The target was galactose mutarotase from Euechinoidea.

Target sequence: MPQQPKNHVEQVCLARRLESSVTVNLLGAAVTSLTMNGVERLFLSKSTVLNNKTPIRSGIPVLLSEDPEHAFFRTSQWILVEQNKYPNGDVNASFVLEDNENTRKQWDQKFKATLKISLKKKEITFDYIIENKDSKPFTCAPMLQNHFLVDDVTNTSVLGLQDADSSDEVNGFF

Starting minibinder: MLTALLLDLKNGSKAKISLSADNKKREIVLDNGVFEYSSKKKKVKFSIKEIILVKDPVKLTFKIIFED

All structures and outcomes came from comparing computed predictions, not from measurements.

The first candidate applied A4T/I52L/V54P to the starting template. Binder Ala4 had no steady partner, while Ile52 and Val54 in strand 5 paired with the backbone of target Cys140 and Phe138. The set was predicted to be neutral and was not kept. In a different pose, Leu52 took over the pairing with Phe138, perhaps compensating for proline's inability to donate a backbone hydrogen bond.

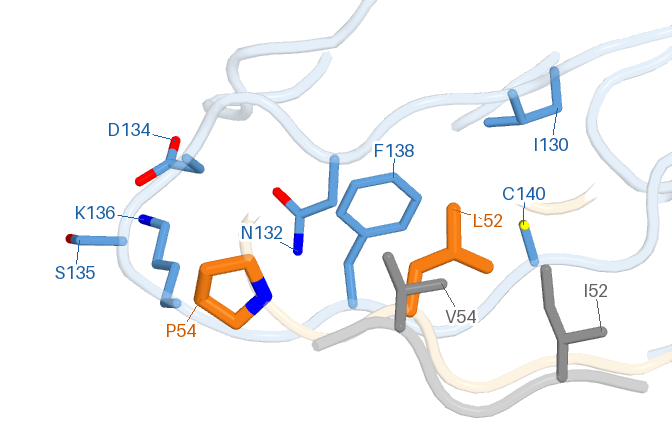
I52L/V54P near target Asn132, Phe138 and Cys140, with the old binder overlaid on the new pose (old side chains gray, new orange, target blue). Only one of the repeated predictions is pictured each time, with dashes for its possible hydrogen bonds; the discussion ignores those that don't recur across predictions.

Next came A15V/I65L/F66L. Binder Ala15 and Ile65 only grazed the target, whereas Phe66 in strand 6 lay against target Leu34, Met36 and Arg41. The candidate ranked far worse. It could not be placed reliably, so loss of the aromatic packing was only one possible cause.

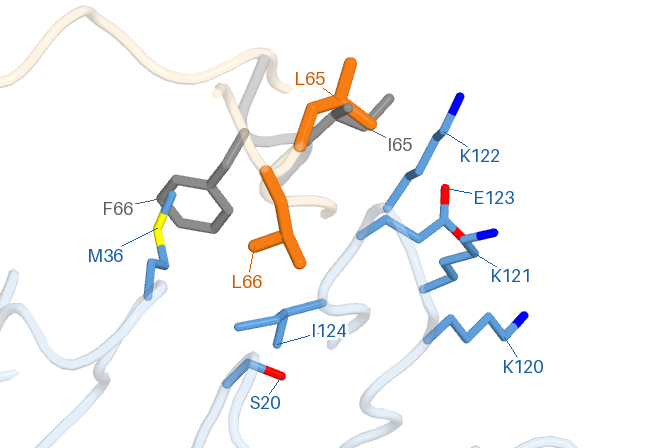
F66L/I65L with target Met36, Lys122, Glu123 and Ile124.

M1W/E27M/K40F changed three binder loop residues: Met1 touched target Phe173, Lys40 brushed target Val153, and Glu27 had no regular contact. The modelled interaction got weaker. No dependable pose emerged to explain why.

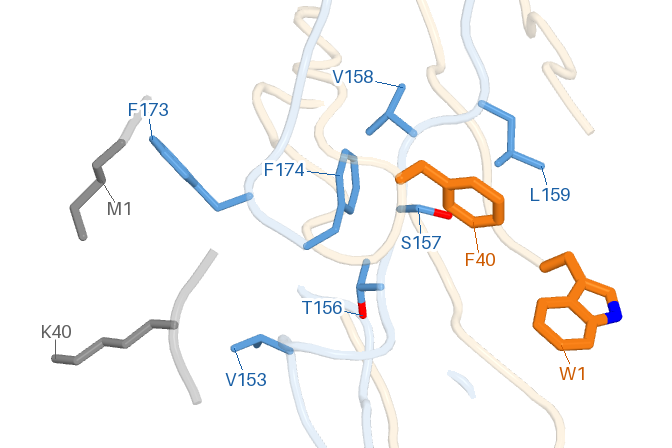
M1W/K40F overlaid on the earlier pose, near target Val153 and Phe173.

In L19F/F46Y/K55R, the outgoing Leu19 and Phe46 both rested on target Phe148, and Lys55 on target Pro137. The ranking hardly moved, and the template stayed. The binder shifted, leaving Phe19 and Tyr46 without steady contacts; new pairing between its Ile51 and target Cys140 may have offset the loss.

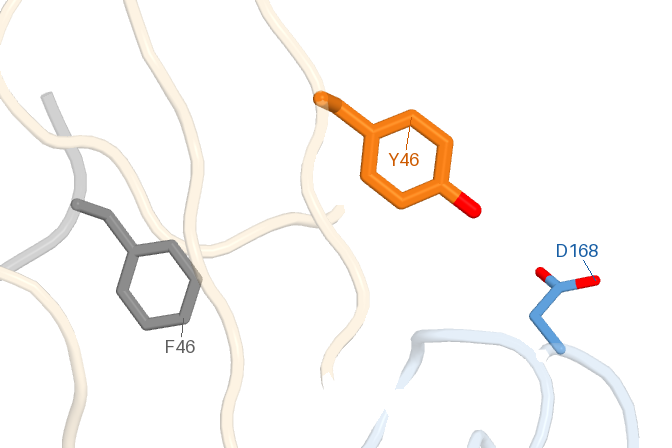
F46Y near target Asp168, with the old binder overlaid on the new pose.

V44L/I51E/I64F replaced Val44, which touched target Val150 and Thr156, Ile51, near target Thr139, and Ile64, against target Ile124 and Phe148. This candidate ranked better and became the template. As the pose shifted, Leu44 kept Val150, Glu51 settled on Thr139, and Phe64 additionally reached target Phe126 and Asn146. The ring plausibly filled this largely hydrophobic site more completely, although its effect was not isolated.

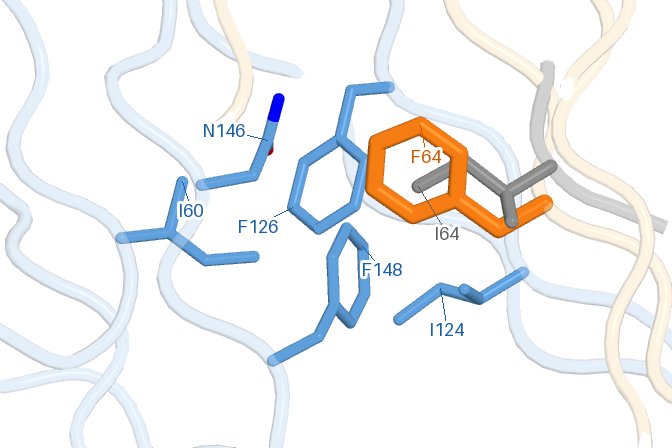
I64F among target Ile124, Phe126, Asn146 and Phe148.

G33T/L44I/K63Y followed. Binder Gly33 had no steady contact, Leu44 lay against target Val150, and Lys63 formed a salt bridge with target Glu123. The modelled interaction got stronger, and all three replacements were carried forward. Tyr63 now leaned on target Thr125, Ile44 kept the same partners, and Thr33 remained free. A shift brought the binder's first residues onto target Gly160, Leu161 and Asp163, so the benefit may have been indirect.

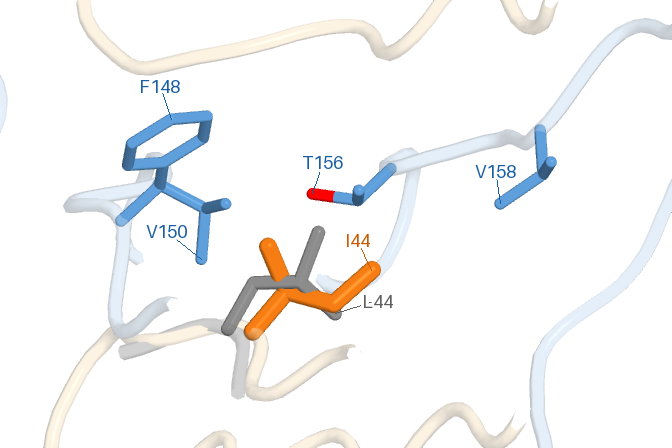
L44I beside target Phe148 and Val150.

Before K45E/E50Q/L60I, binder Lys45 lay along target Gln145 and His147, while Glu50 skimmed target Pro142 and Leu60 packed against it. The combination was predicted to be deleterious. Gln50 and Ile60 kept similar contacts, but the shorter Glu45 lost Gln145, and the binder's N-terminus lost contacts too. Either loss could have contributed.

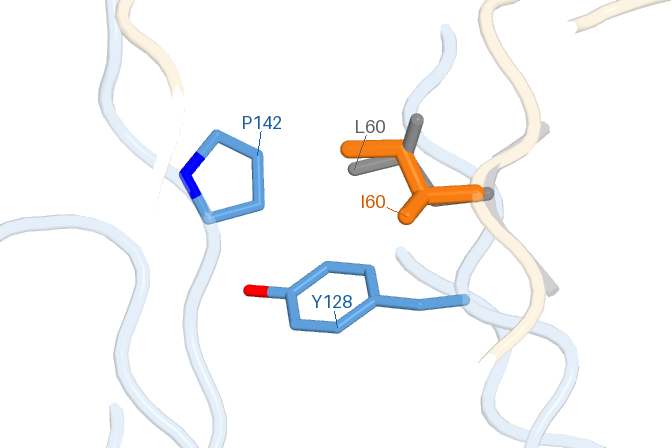
L60I beside target Tyr128 and Pro142.

L9F/I65E/D68N altered Leu9, on target Phe148, Ile65, on target Glu123, and Asp68, salt-bridged to target Arg41. It ranked worse than the template. Phe9 moved to target Val150 and Thr156, and binder Lys10 lost its pairing with target Leu149. Neutral Asn68 gave up the salt bridge, and Glu65 put an acid near Glu123, both probably unfavorable.

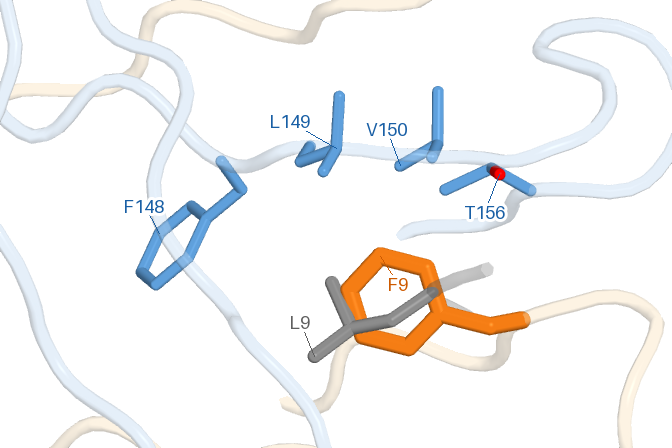
L9F with target Phe148, Val150 and Thr156.

The next candidate carried M1I/V54I/F62Y. Binder Met1 paired with target Asp163, Val54 touched target Ile130 and Phe138, and Phe62 sat among target Phe126, Tyr128 and Leu144. A weaker modelled interaction resulted. Ile54 added target Cys140, but Ile1 disengaged, and Tyr62 traded Tyr128 for a hydrogen bond to the Leu144 backbone. A hydroxyl may have suited this nonpolar patch poorly.

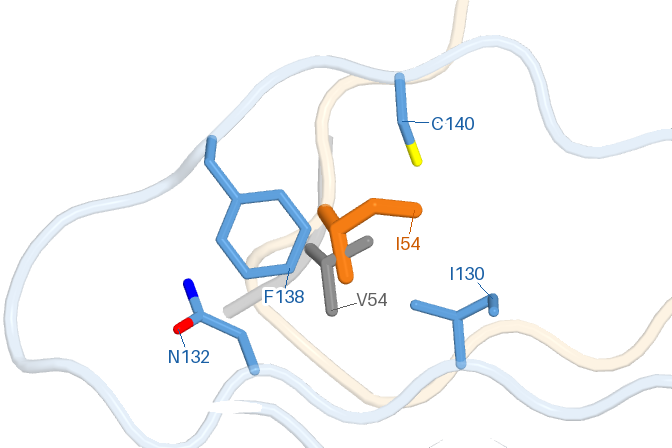
V54I among target Ile130, Phe138 and Cys140.

K42E/I44L/F64W involved Lys42 and Ile44, paired with target Val150 and Phe148, and Phe64, in the hydrophobic site around target Ile124. The candidate ranked worse. Trp64 reached further, to target Leu34 and Ile60, and Glu42 met target Phe43, but Leu44 lost its packing against Val150. That loss, or crowding by the larger ring, may have outweighed the additions.

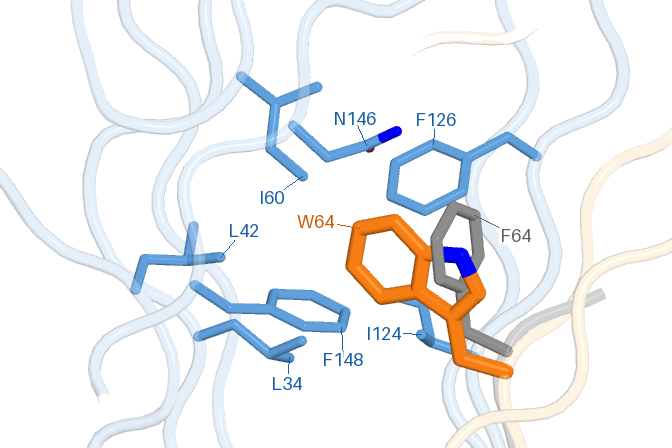
F64W among target Leu34, Ile60, Ile124, Phe126 and Phe148.

With D8Q/L60Y/I65L, the residues replaced were Asp8, hydrogen-bonded to target Ser157, Leu60, on target Pro142, and Ile65, on target Glu123. The predicted effect was deleterious. In a shifted pose, Gln8 lost its hydrogen bonds, Tyr60 left Pro142, and Leu65 turned to target Lys122. The longer side chains at 8 and 60 possibly fitted less well.

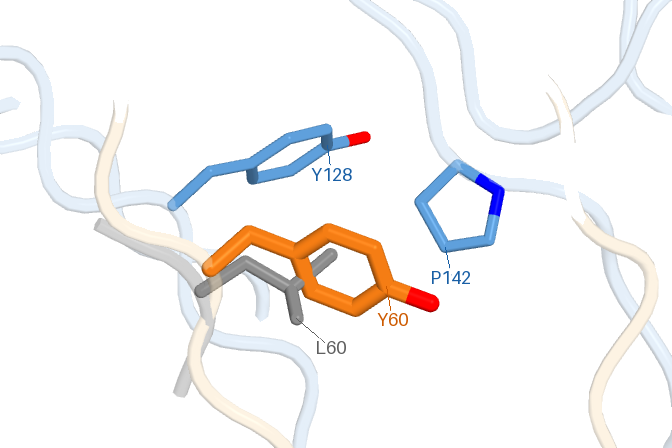
L60Y with target Tyr128 and Pro142.

A4Y/E50D/V58T changed Ala4 and Val58, paired with target Leu161 and Ile130, and Glu50, loosely near target Pro142. Here the modelled interaction weakened. Asp50 and Thr58 retained the earlier contacts, but Tyr4 moved to target Leu159 as the pose shifted. Lost N-terminal contacts were a likely contributor.

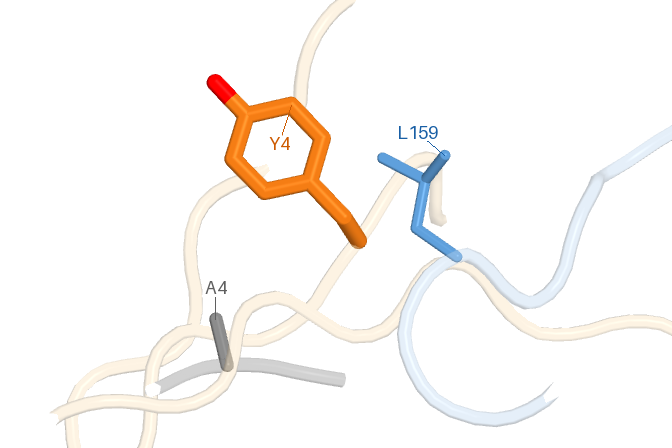
A4Y near target Leu159, with the old binder overlaid on the new pose.

In S13A/I52K/L53A, the original Ser13 hydrogen-bonded to target Arg41, Ile52 covered target Cys140 and Pro142, and Leu53 touched target Pro137. This set ranked worse. The alanines lost those interactions, and Lys52 kept its backbone pairing but no longer packed against Cys140. Strand 5 seemed to benefit from nonpolar bulk.

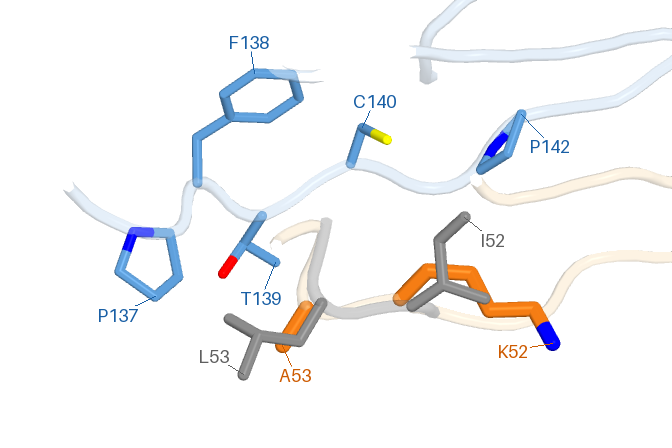
I52K/L53A along target Pro137, Cys140 and Pro142.

I48M/P57V/F62Y replaced Ile48, lightly touching target Met143, Pro57, on target Glu131, and again Phe62, between target Phe126, Tyr128 and Leu144. It was predicted to be deleterious. Contacts at 48 and 57 changed little, while Tyr62 once more bonded to the Leu144 backbone and lost Tyr128. The repetition supported a preference for phenylalanine without proving it.

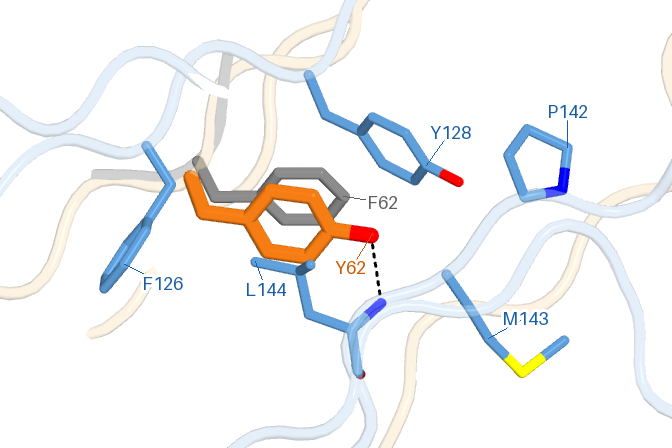
F62Y among target Phe126, Tyr128 and Leu144.

L30R/Y37R/K55Y came next. Binder Leu30 touched target Val170, Tyr37 lay against target Val150, Thr156 and Phe173, and Lys55 met target Pro137. The modelled interaction became much weaker. Placement was too uncertain to assign contacts, though two arginines facing mostly nonpolar surfaces offered a plausible reason.

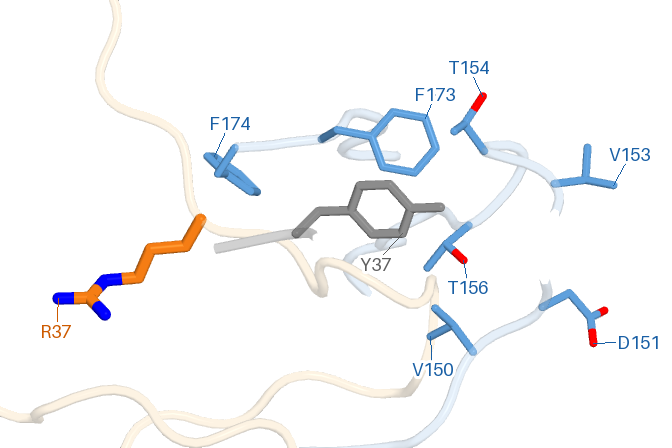
Y37R overlaid on the earlier pose, near target Val150, Thr156 and Phe173.

A4F/L5Y/E51T changed Ala4, paired with target Leu161, Leu5, loosely beside target Leu159, and Glu51, on target Thr139. The candidate ranked better and was adopted as the template. Phe4 lay over target Gly160 and Leu161, Tyr5 paired with Leu159, and Thr51 made only light contact. Binder Leu6 also gained target Phe148 and Val158, and Leu7 paired with target Ser157. This reseating of strand 1 probably outweighed the backbone bonds lost at binder Met1 and Thr3.

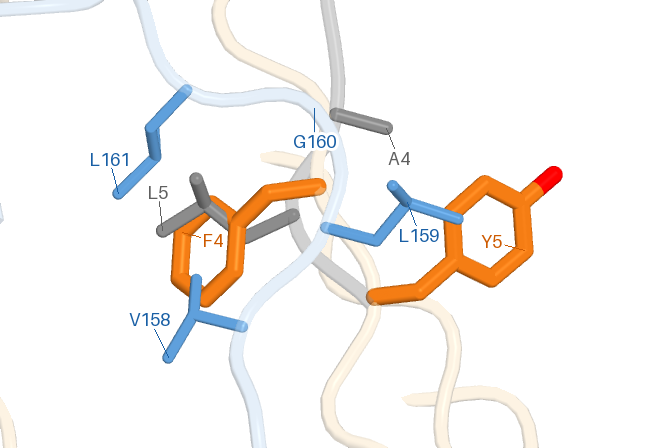
A4F/L5Y along target Val158, Leu159, Gly160 and Leu161.

Before L9V/G12L/T33D, binder Leu9 and Gly12 made glancing contacts around target Asp151, and Thr33 had come to rest on target Leu161. The set was predicted to be strongly deleterious. The pose shifted, none of the new residues held a contact, and strand 1 lost interactions at Phe4, Tyr5 and Leu6. A charge beside Leu161, or removal of a flexible glycine, might have been responsible.

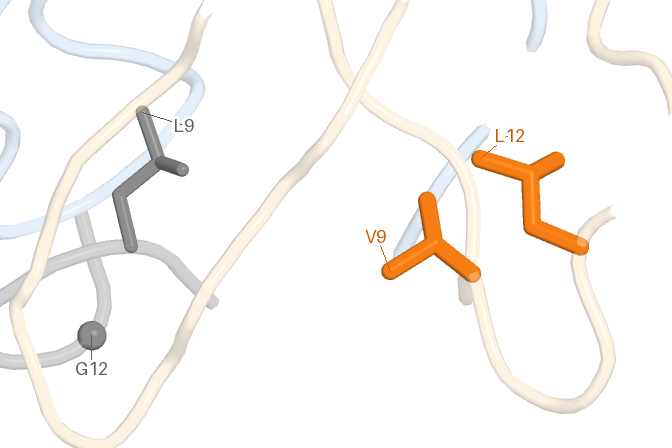
L9V/G12L with the old binder overlaid on the new pose and no target residue near enough to draw.

F46Y/F64I/I65H replaced Phe46 and Phe64, both against target Asn146 and Phe148, and Ile65, on target Glu123. It ranked worse. His65 hydrogen-bonded to Glu123, but Tyr46 kept only backbone pairing, and Ile64 lost target Phe126 and Asn146. Thinner packing in this hydrophobic region was the likely cost.

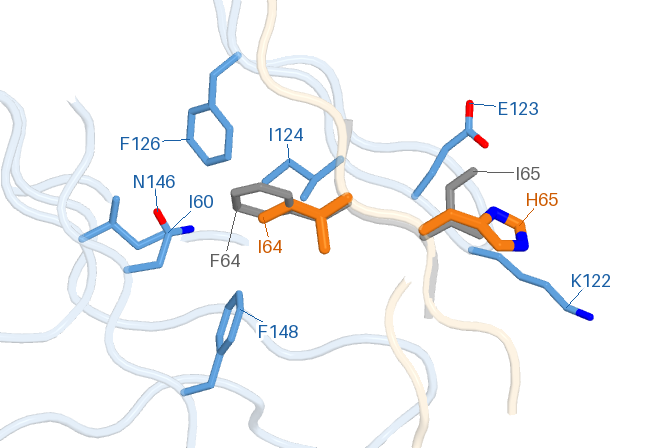
F64I/I65H with target Glu123, Phe126, Asn146 and Phe148.

The best design was the template produced by A4F/L5Y/E51T, which differed from the start by A4F/L5Y/G33T/V44I/I51T/K63Y/I64F. It ranked far better than the starting binder, and its interface was predicted with confidence.

Final sequence: MLTFYLLDLKNGSKAKISLSADNKKREIVLDNTVFEYSSKKKKIKFSIKETILVKDPVKLTFYFIFED

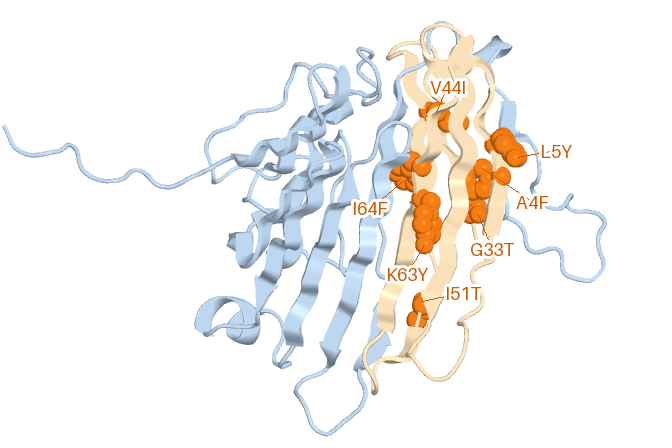
The final complex, with the target pale blue, the binder pale orange and side chains that differ from the start as orange spheres.

The predictions favored a binder that paired backbones with the target along several strands: strand 1 with target Ser157 and Leu159, strand 4 with Asn146 to Val150, strand 5 with Phe138 and Cys140, and strand 6 with Lys122 to Ile130. Nonpolar side chains filled in between, with binder Leu6, Ile44, Phe46, Phe64 and Phe66 converging on target Phe148. Phenylalanine was favored at binder positions 62 and 64, aliphatic residues at 52 to 54 and 60, and Phe4 with Tyr5 in strand 1. At the edges, binder Lys49, Lys59 and Asp68 complemented the charges of target Glu66, Asp127 and Arg41.

Because replacements always came in groups, the cautions remained inferences. The predictions disfavored charges at binder positions 30, 33, 37 and 52, tyrosine at 60 or 62, a smaller or larger side chain than phenylalanine at 64, loss of the ring at 66, and changes that loosened strand 1 without giving it new contacts.